Designing a nanobody against an archaeal HEPN domain protein

The starting design is a 112-residue nanobody that lies across helices of its target, a HEPN domain-containing protein from Archaea.

Target sequence: MVRDVKRSDAPRYIRQAEEFIASAQDNLEKERFNAAGFEATQSMINANDALTSHFLGKRASADHREAIRLHIDVVKVLNDSDYRKSLKDALEMRSEFGYLGKQMVEKDARRLIVSSIKFIAWVKNKIS

Starting design: EVQLVESGGGLVQAGGSLRLSCVASGITVSTALIAWYRQPPGNERDWVATIWGTITFYADSVKGRFTVSRDNAKNTLYLQMNSLEPEDTATYYCWDFFNNIWGQGTLVTVSS

Here is the predicted structure of the unmutated complex.
Amino acid sequence: MVRDVKRSDAPRYIRQAEEFIASAQDNLEKERFNAAGFEATQSMINANDALTSHFLGKRASADHREAIRLHIDVVKVLNDSDYRKSLKDALEMRSEFGYLGKQMVEKDARRLIVSSIKFIAWVKNKIS
Amino acid sequence: EVQLVESGGGLVQAGGSLRLSCVASGITVSTALIAWYRQPPGNERDWVATIWGTITFYADSVKGRFTVSRDNAKNTLYLQMNSLEPEDTATYYCWDFFNNIWGQGTLVTVSS
């Protein structure tokens, strides 16, 4: 489901992304790797919502395929670097460990956090 | 007001070493999320390394050659660059994630 939102909502989604990535780092330090990875992914979803809100006036609601599609629509408008693979990989990993009860190892949680930080940096650069 | 000021850039021969500094004010580097980026001539900024609390991350292209560290008493971050190659030539920036503040940059030129 795609929802209409205001372009002016984008800063709110960035602040939510920042809150999640801060929590992810705390959990990484405490070796709570599933929690760290989940929160890093939530951070990236919120940053993507900021991106699509800013450029399209839309965000995905409860449908990750829609989130990826909206990301692609922004990339087409910008004719720019494409972070869809980072977003796809994060969502697949979260589904995998959430659905099958897989334990995320430190390496995976660290990779998701780095990916999220880079994604957010890119979004901040585009909407600033 | 948050400010980041890079220094230590210059001309160095391939294989050489250089240490960059990023002096911060308005934030505490021990708890900040600070990243080093570089912009090669005519190209976009590329991520180099990140330090956040006790955790460090490096781009594959610099792993094993570059090290981020900090001096909390001086509120300063360092980027130690070893085994420099001509493709490391760039303007190097430090960036504060949460405040979205960039330094002015410091130019590193690696000659062959």
């Amino acid at each position: 489901m795609v929802r209409d939102v205001k372009r002016s909502d984008a800063p709110r989604y960035i602040r939510q992304a920042e809150e999640f990535i801060a929590s992810a780092q705390d959990n990484l330090e405490k070796e709570r790797f599933n929690a760290a990875g989940f929160e890093a992914t939530q951070s990236m979803i919120n940053a993507n919502d900021a991106l699509t809100s800013h450029f399209l006036g839309k965000r995905a609601s409860a449908d990750h395929r829609e989130a990826i599609r909206l990301h692609i629509d922004v990339v087409k408008v910008l004719n720019d670097s494409d972070y869809r693979k980072s977003l796809k990989d994060a969502l697949e990993m979260r589904s995998e460990f959430g659905y099958l009860g897989k334990q995320m190892v430190e390496k995976d949680a660290r990779r998701l956090i780095v990916s999220s930080i880079k994604f957010i940096a890119w979004v901040k650069n585009k909407i600033s | 007001e948050v400010q980041l000021v890079e220094s230590g850039g210059g001309l160095v021969q391939a294989g050489g070493s250089l240490r960059l500094s990023c002096v911060a004010s308005g934030i505490t580097v021990s708890t900040a999320l600070i990243a080093w980026y570089r912009q090669p001539p005519g190209n976009e900024r590329d991520w180099v390394a990140t330090i956040w609390g006790t955790i460090t991350f490096y781009a594959d292209s610099v792993k094993g050659r570059f090290t981020v560290s900090r001096d909390n008493a001086k509120n300063t971050l360092y980027l130690q660059m070893n085994s420099l190659e001509p493709e490391d030539t760039a303007t190097y920036y430090c960036w504060d994630f949460f405040n979205n503040i960039w330094g002015q940059g410091t130019l590193v030129t690696v000659s062959s």

Numbering is sequential along each chain, with no antibody scheme. All structures, and all gains, losses and neutral effects, are computed estimates rather than measurements.

The binder's CDR2 loop meets the target from I21 to E29 and at R110 and V114. Its CDR3 loop reaches target E18, I21 and the stretch from I117 to K124. L33 in CDR1 rests on target I117, and framework residue W47 on target V114 and K118. Each variant is made from, and compared with, the best design so far, called the parent.

How does predicted affinity change with F98S? It falls. The binder's F98, in CDR3, lies against target E18, whereas serine only grazes target E18 and K124. The ring probably supplies contact surface that a small side chain cannot.

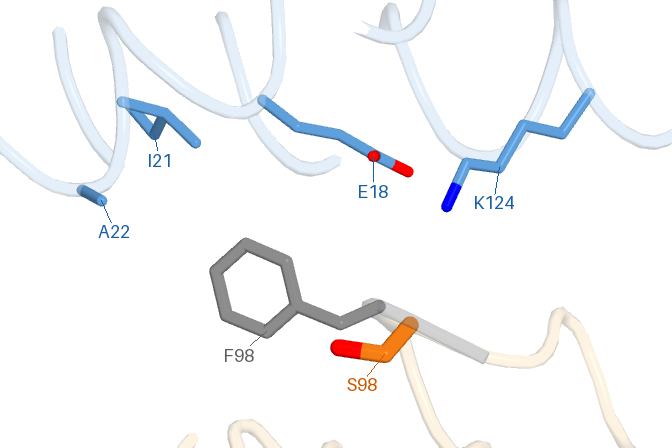
F98S near target E18, I21, A22 and K124, with the old side chain gray, the new one orange and target residues blue. Here and below, any dashes link polar atoms that lie close in one sampled model; the text counts only contacts that most of the models share.

Briefly, what is I55R+F98S expected to do to binding? Impair it greatly. In the parent, I55 in CDR2 covers target L28 and E29, and F98 meets target E18. The variant cannot be placed reliably. Since F98S alone costs less, the arginine probably adds to the damage.

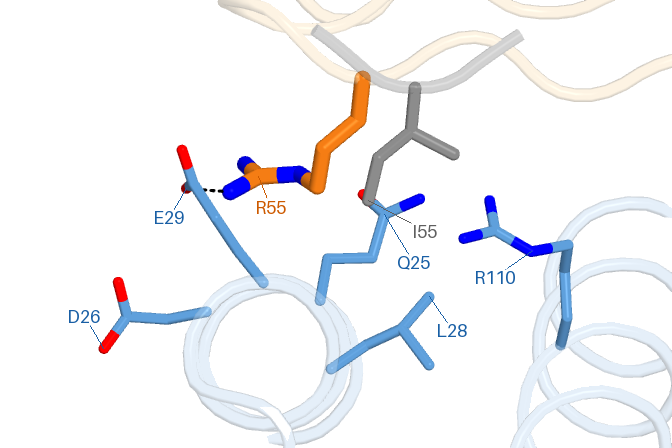
I55R near target Q25, L28, E29 and R110.

Does I55K+N100K gain or lose predicted affinity? It loses a great deal. Lysines replace side chains that touch target L28 and E29 from CDR2 and target K124 from CDR3, and no dependable pose emerges. Repulsion between binder K100 and target K124 is plausible, but neither replacement is tested alone.

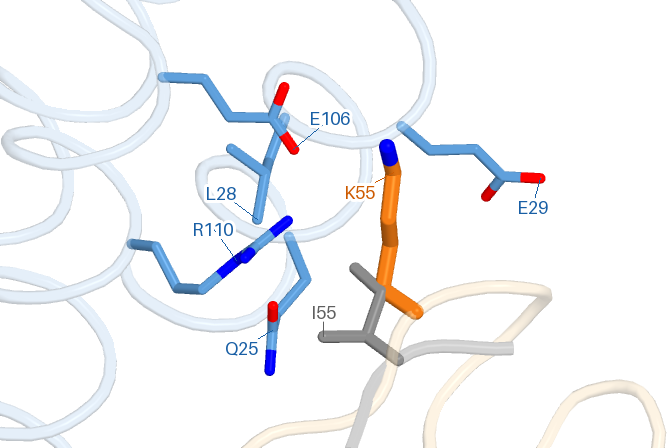
I55K near target Q25, L28, E29 and R110.

Relative to the parent, is F98I+N100Q modelled as a tighter or looser binder? Far looser. Both replacements alter CDR3 where it meets target E18 and K124. The variant's position on the target is uncertain, so contacts cannot show which matters more.

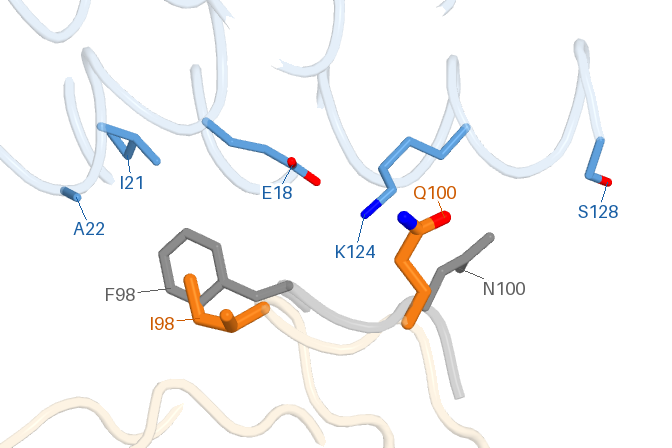
F98I+N100Q near target E18, I21, K124 and S128.

Does T54S+I55S weaken or strengthen the predicted grip? It strengthens it greatly, and this variant becomes the parent. Binder T54 hardly reaches target E29, while S54 hydrogen-bonds to it through the backbone. Binder S55 trades isoleucine's packing against target L28 and E29 for a hydrogen bond to target Q25. This largely polar patch seems to reward hydrogen bonding.

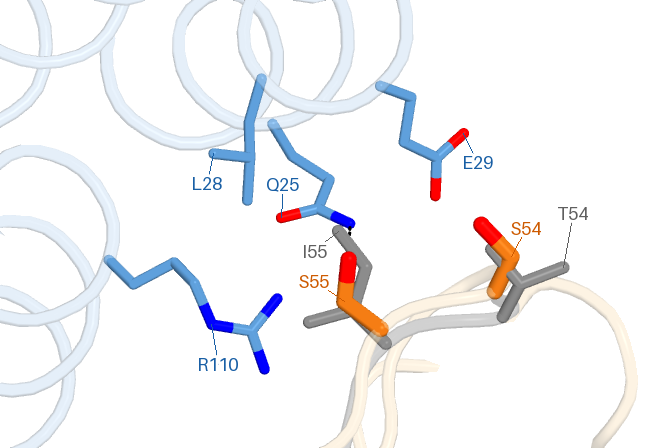
T54S+I55S near target Q25, L28, E29 and R110.

What happens to predicted affinity with G53N? It holds steady, and the parent stays. Binder G53 only brushes target E29; asparagine rests against it and forms a hydrogen bond. However, binder S54 loses its backbone bond to the same glutamate, so the changes may cancel.

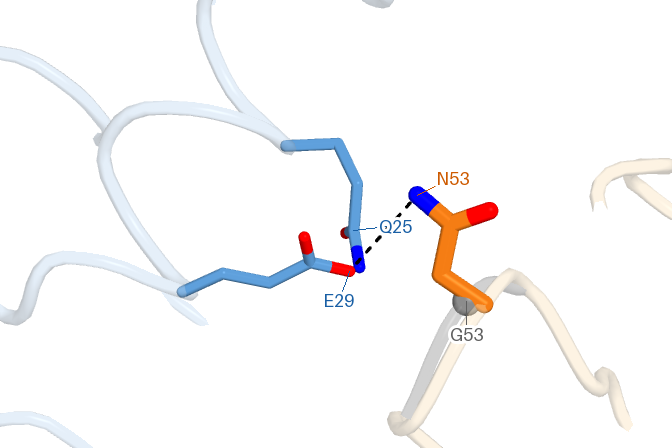
G53N near target Q25 and E29.

What does S54R+S55H do to computed binding? Essentially nothing, so it is not kept. Binder R54 hydrogen-bonds to the backbone of target E29 in place of serine's bond. Binder H55 gives up the bond to target Q25, but lies against target L28 and E29 and bonds to R110. Binder F57 loses touch with target I113. One set of contacts appears to substitute for another.

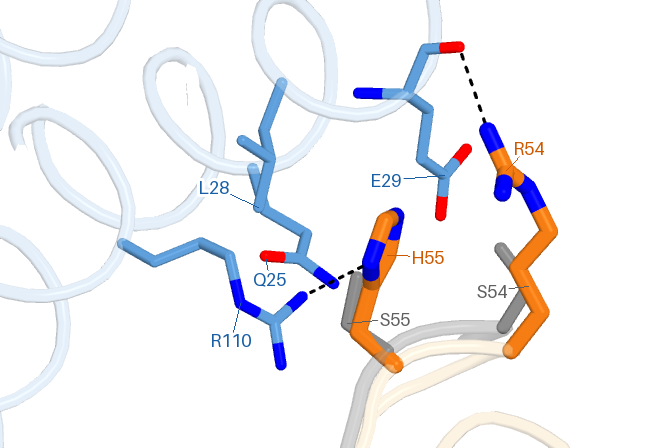
S54R+S55H near target Q25, L28, E29 and R110.

Is S54T expected to gain or lose affinity? Neither, and the parent keeps its serine. Both residues make the same backbone hydrogen bond to target E29. Because this restores the starting threonine without cost, the earlier gain can be traced to I55S.

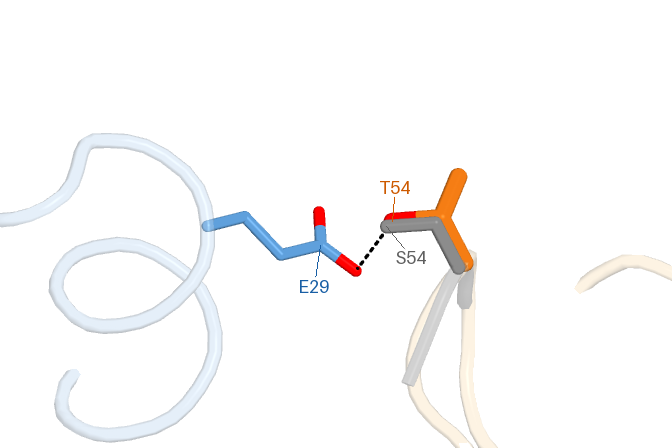
S54T beside target E29.

Is S54K+F98E predicted to bind more tightly or more loosely than the parent? More loosely. Binder K54 keeps the backbone bond to target E29, but E98 only skims target E18 and K124, and binder F97 loses contact with target I117. Losing the ring is the likelier cause, as with F98S, though this pair does not isolate it.

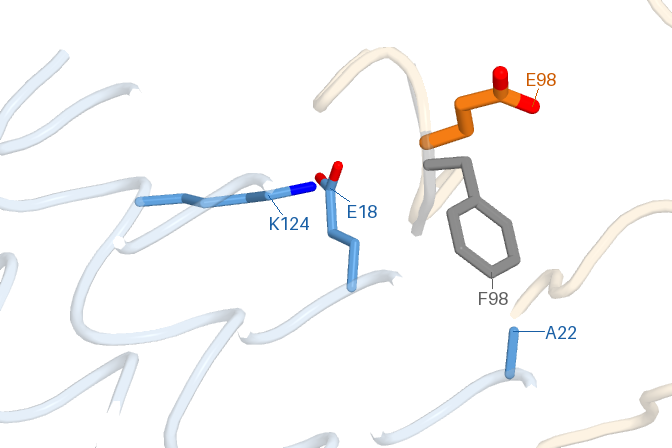
F98E near target E18, A22 and K124.

Does T56D weaken or strengthen the modelled grip? Neither, and the parent is unchanged. Binder position 56 hydrogen-bonds to target R110 through its backbone with either residue. Aspartate forms no salt bridge with the arginine, which may be why its charge adds nothing.

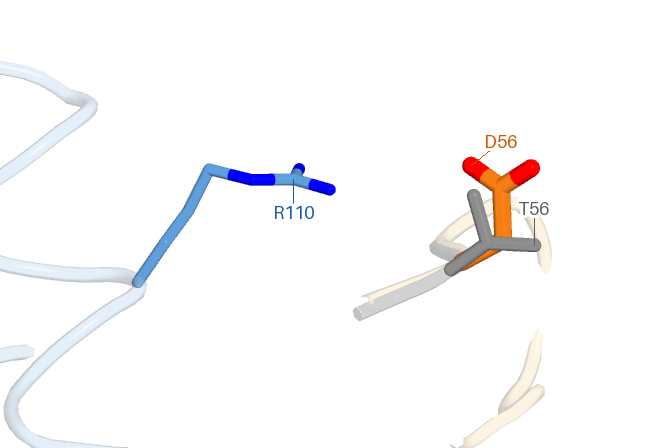
T56D beside target R110.

How does predicted affinity respond to N100E? It falls sharply. Glutamate keeps asparagine's packing against target K124 and adds a salt bridge. Elsewhere, binder E44 loses a hydrogen bond to target S81, but also escapes the like charge of target D80. These contacts do not explain so large a drop, and an added salt bridge is evidently no guarantee of improvement.

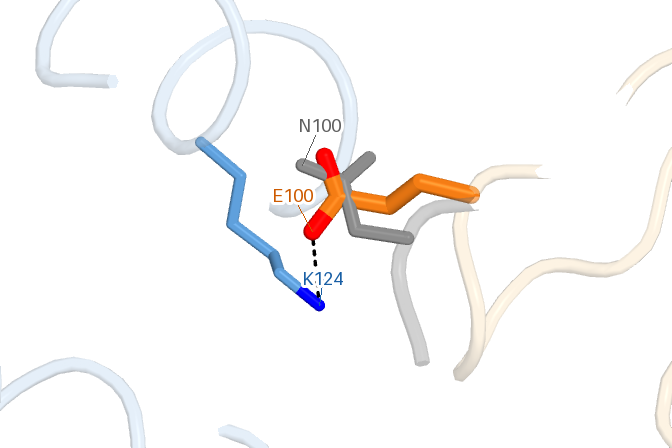
N100E beside target K124.

In short, how does W52F affect predicted binding? It improves it, and this variant becomes the parent. Phenylalanine gives up tryptophan's contacts with target I21 and I117, but still lies against A22 and Q25 and keeps the backbone bond to Q25. Binder S54 gains a further hydrogen bond to target E29, and binder E44 is no longer close to target D80. The smaller ring may let CDR2 settle more favorably.

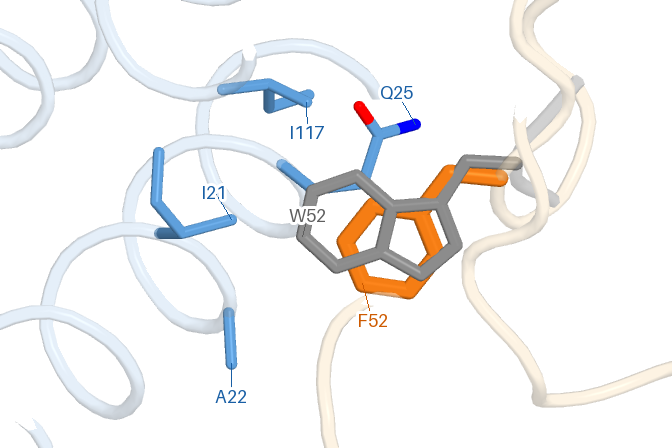
W52F near target I21, A22, Q25 and I117.

Does G53A gain or lose computed affinity? Neither, so glycine stays. Where glycine scarcely meets target E29, alanine rests against target Q25, but binder E44 again approaches the like charge of target D80. These small effects may offset each other.

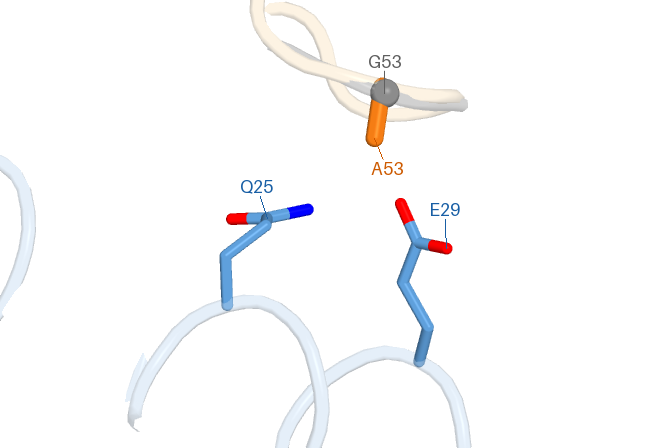
G53A near target Q25 and E29.

Compared with the parent, is G53E+N100R expected to be tighter or looser? Far looser. The nanobody adopts a different pose. Binder position 53 goes from brushing target E29 to having no stable contact, and position 100 leaves target K124 to lie against the positive R110. Each replacement would put a like charge near its original partner, which may drive the shift.

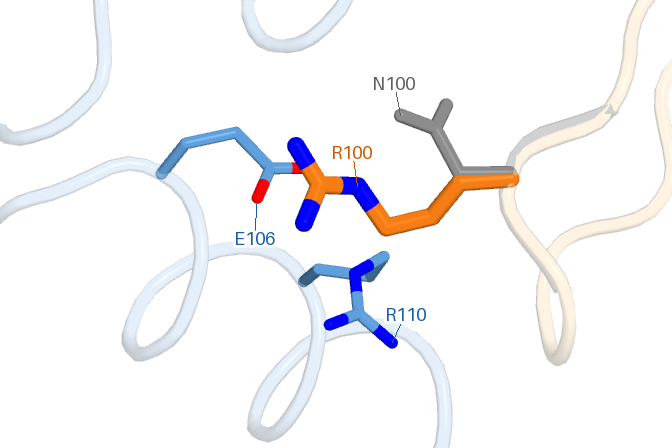
N100R near target E106 and R110, with the old binder laid onto the new pose.

Does S54T+F97L weaken or strengthen the computed grip? Neither, and the pair is not carried forward. Binder T54 keeps serine's bonds to target E29 and adds some packing. In CDR3, L97 loses the ring's contacts with target E18 and I21 but retains I117, I120 and the backbone bond to K124. Those retained contacts may be the ones that matter most.

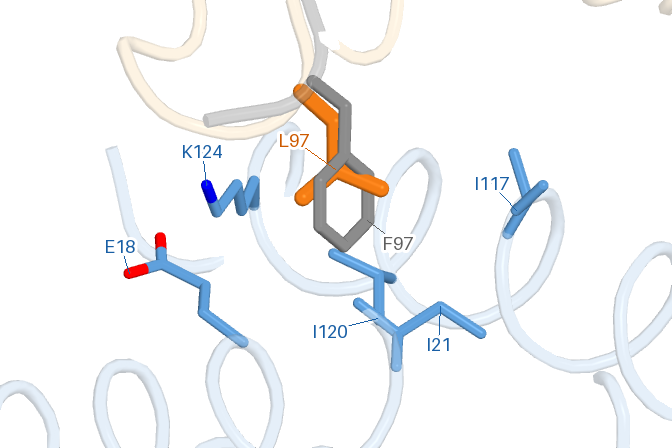
F97L near target E18, I21, I117, I120 and K124.

How does predicted affinity change with T56Q? It holds steady, leaving the parent in place. The backbone bond to target R110 persists, as it does with aspartate, suggesting that this side chain matters little.

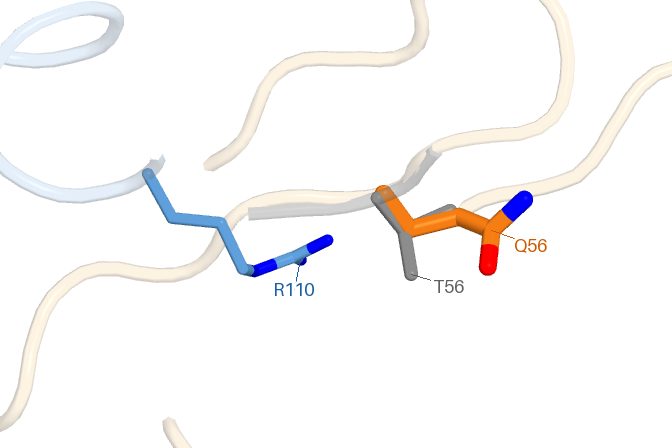
T56Q beside target R110.

What is F97H expected to do to binding? Impair it severely. The binder's F97 nestles against target E18, I21, I117 and I120 and bonds through its backbone to K124, while the variant has no trustworthy pose. Since leucine is tolerated, histidine is probably too polar for this isoleucine-rich patch.

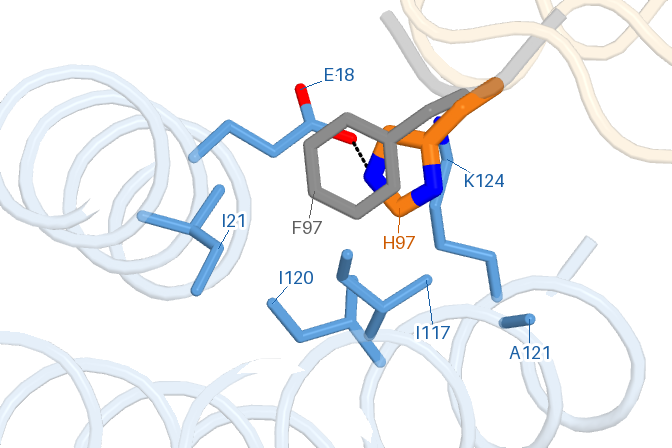
F97H near target I21, I117, I120 and K124.

The best design overall carries W52F+T54S+I55S. It is predicted to bind far better than the start, with a confidently modelled interface.

Final design: EVQLVESGGGLVQAGGSLRLSCVASGITVSTALIAWYRQPPGNERDWVATIFGSSTFYADSVKGRFTVSRDNAKNTLYLQMNSLEPEDTATYYCWDFFNNIWGQGTLVTVSS

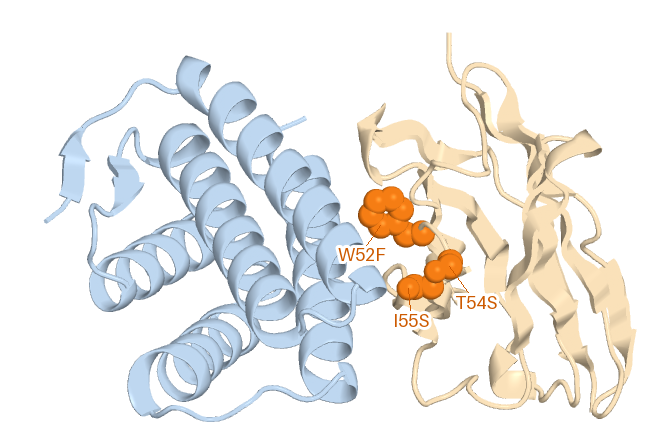
The whole final complex, with the target pale blue, the binder pale orange and side chains that differ from the start as orange spheres.

Against this target, the predictions favor nonpolar packing around I117 and I120, combined with hydrogen bonds to Q25, E29 and R110. Binder position 97 needs a hydrophobic side chain such as phenylalanine or leucine. Position 52 does better with phenylalanine than tryptophan, and position 55 with a hydrogen-bonding residue, serine or perhaps histidine, than isoleucine. Positions 54 and 56 bond largely through the backbone and tolerate several side chains, while 53 accepts glycine, alanine or asparagine. The binder's L33, W47, F57 and W95 supply further packing but are untested.

The predictions also favor keeping the binder's F98 and N100, since every variant that alters either fares worse. They argue against histidine at 97, serine at 98 and glutamate at 100. Positive charge at 55 or 100 and glutamate at 53 also look best avoided, though that evidence comes only from paired replacements.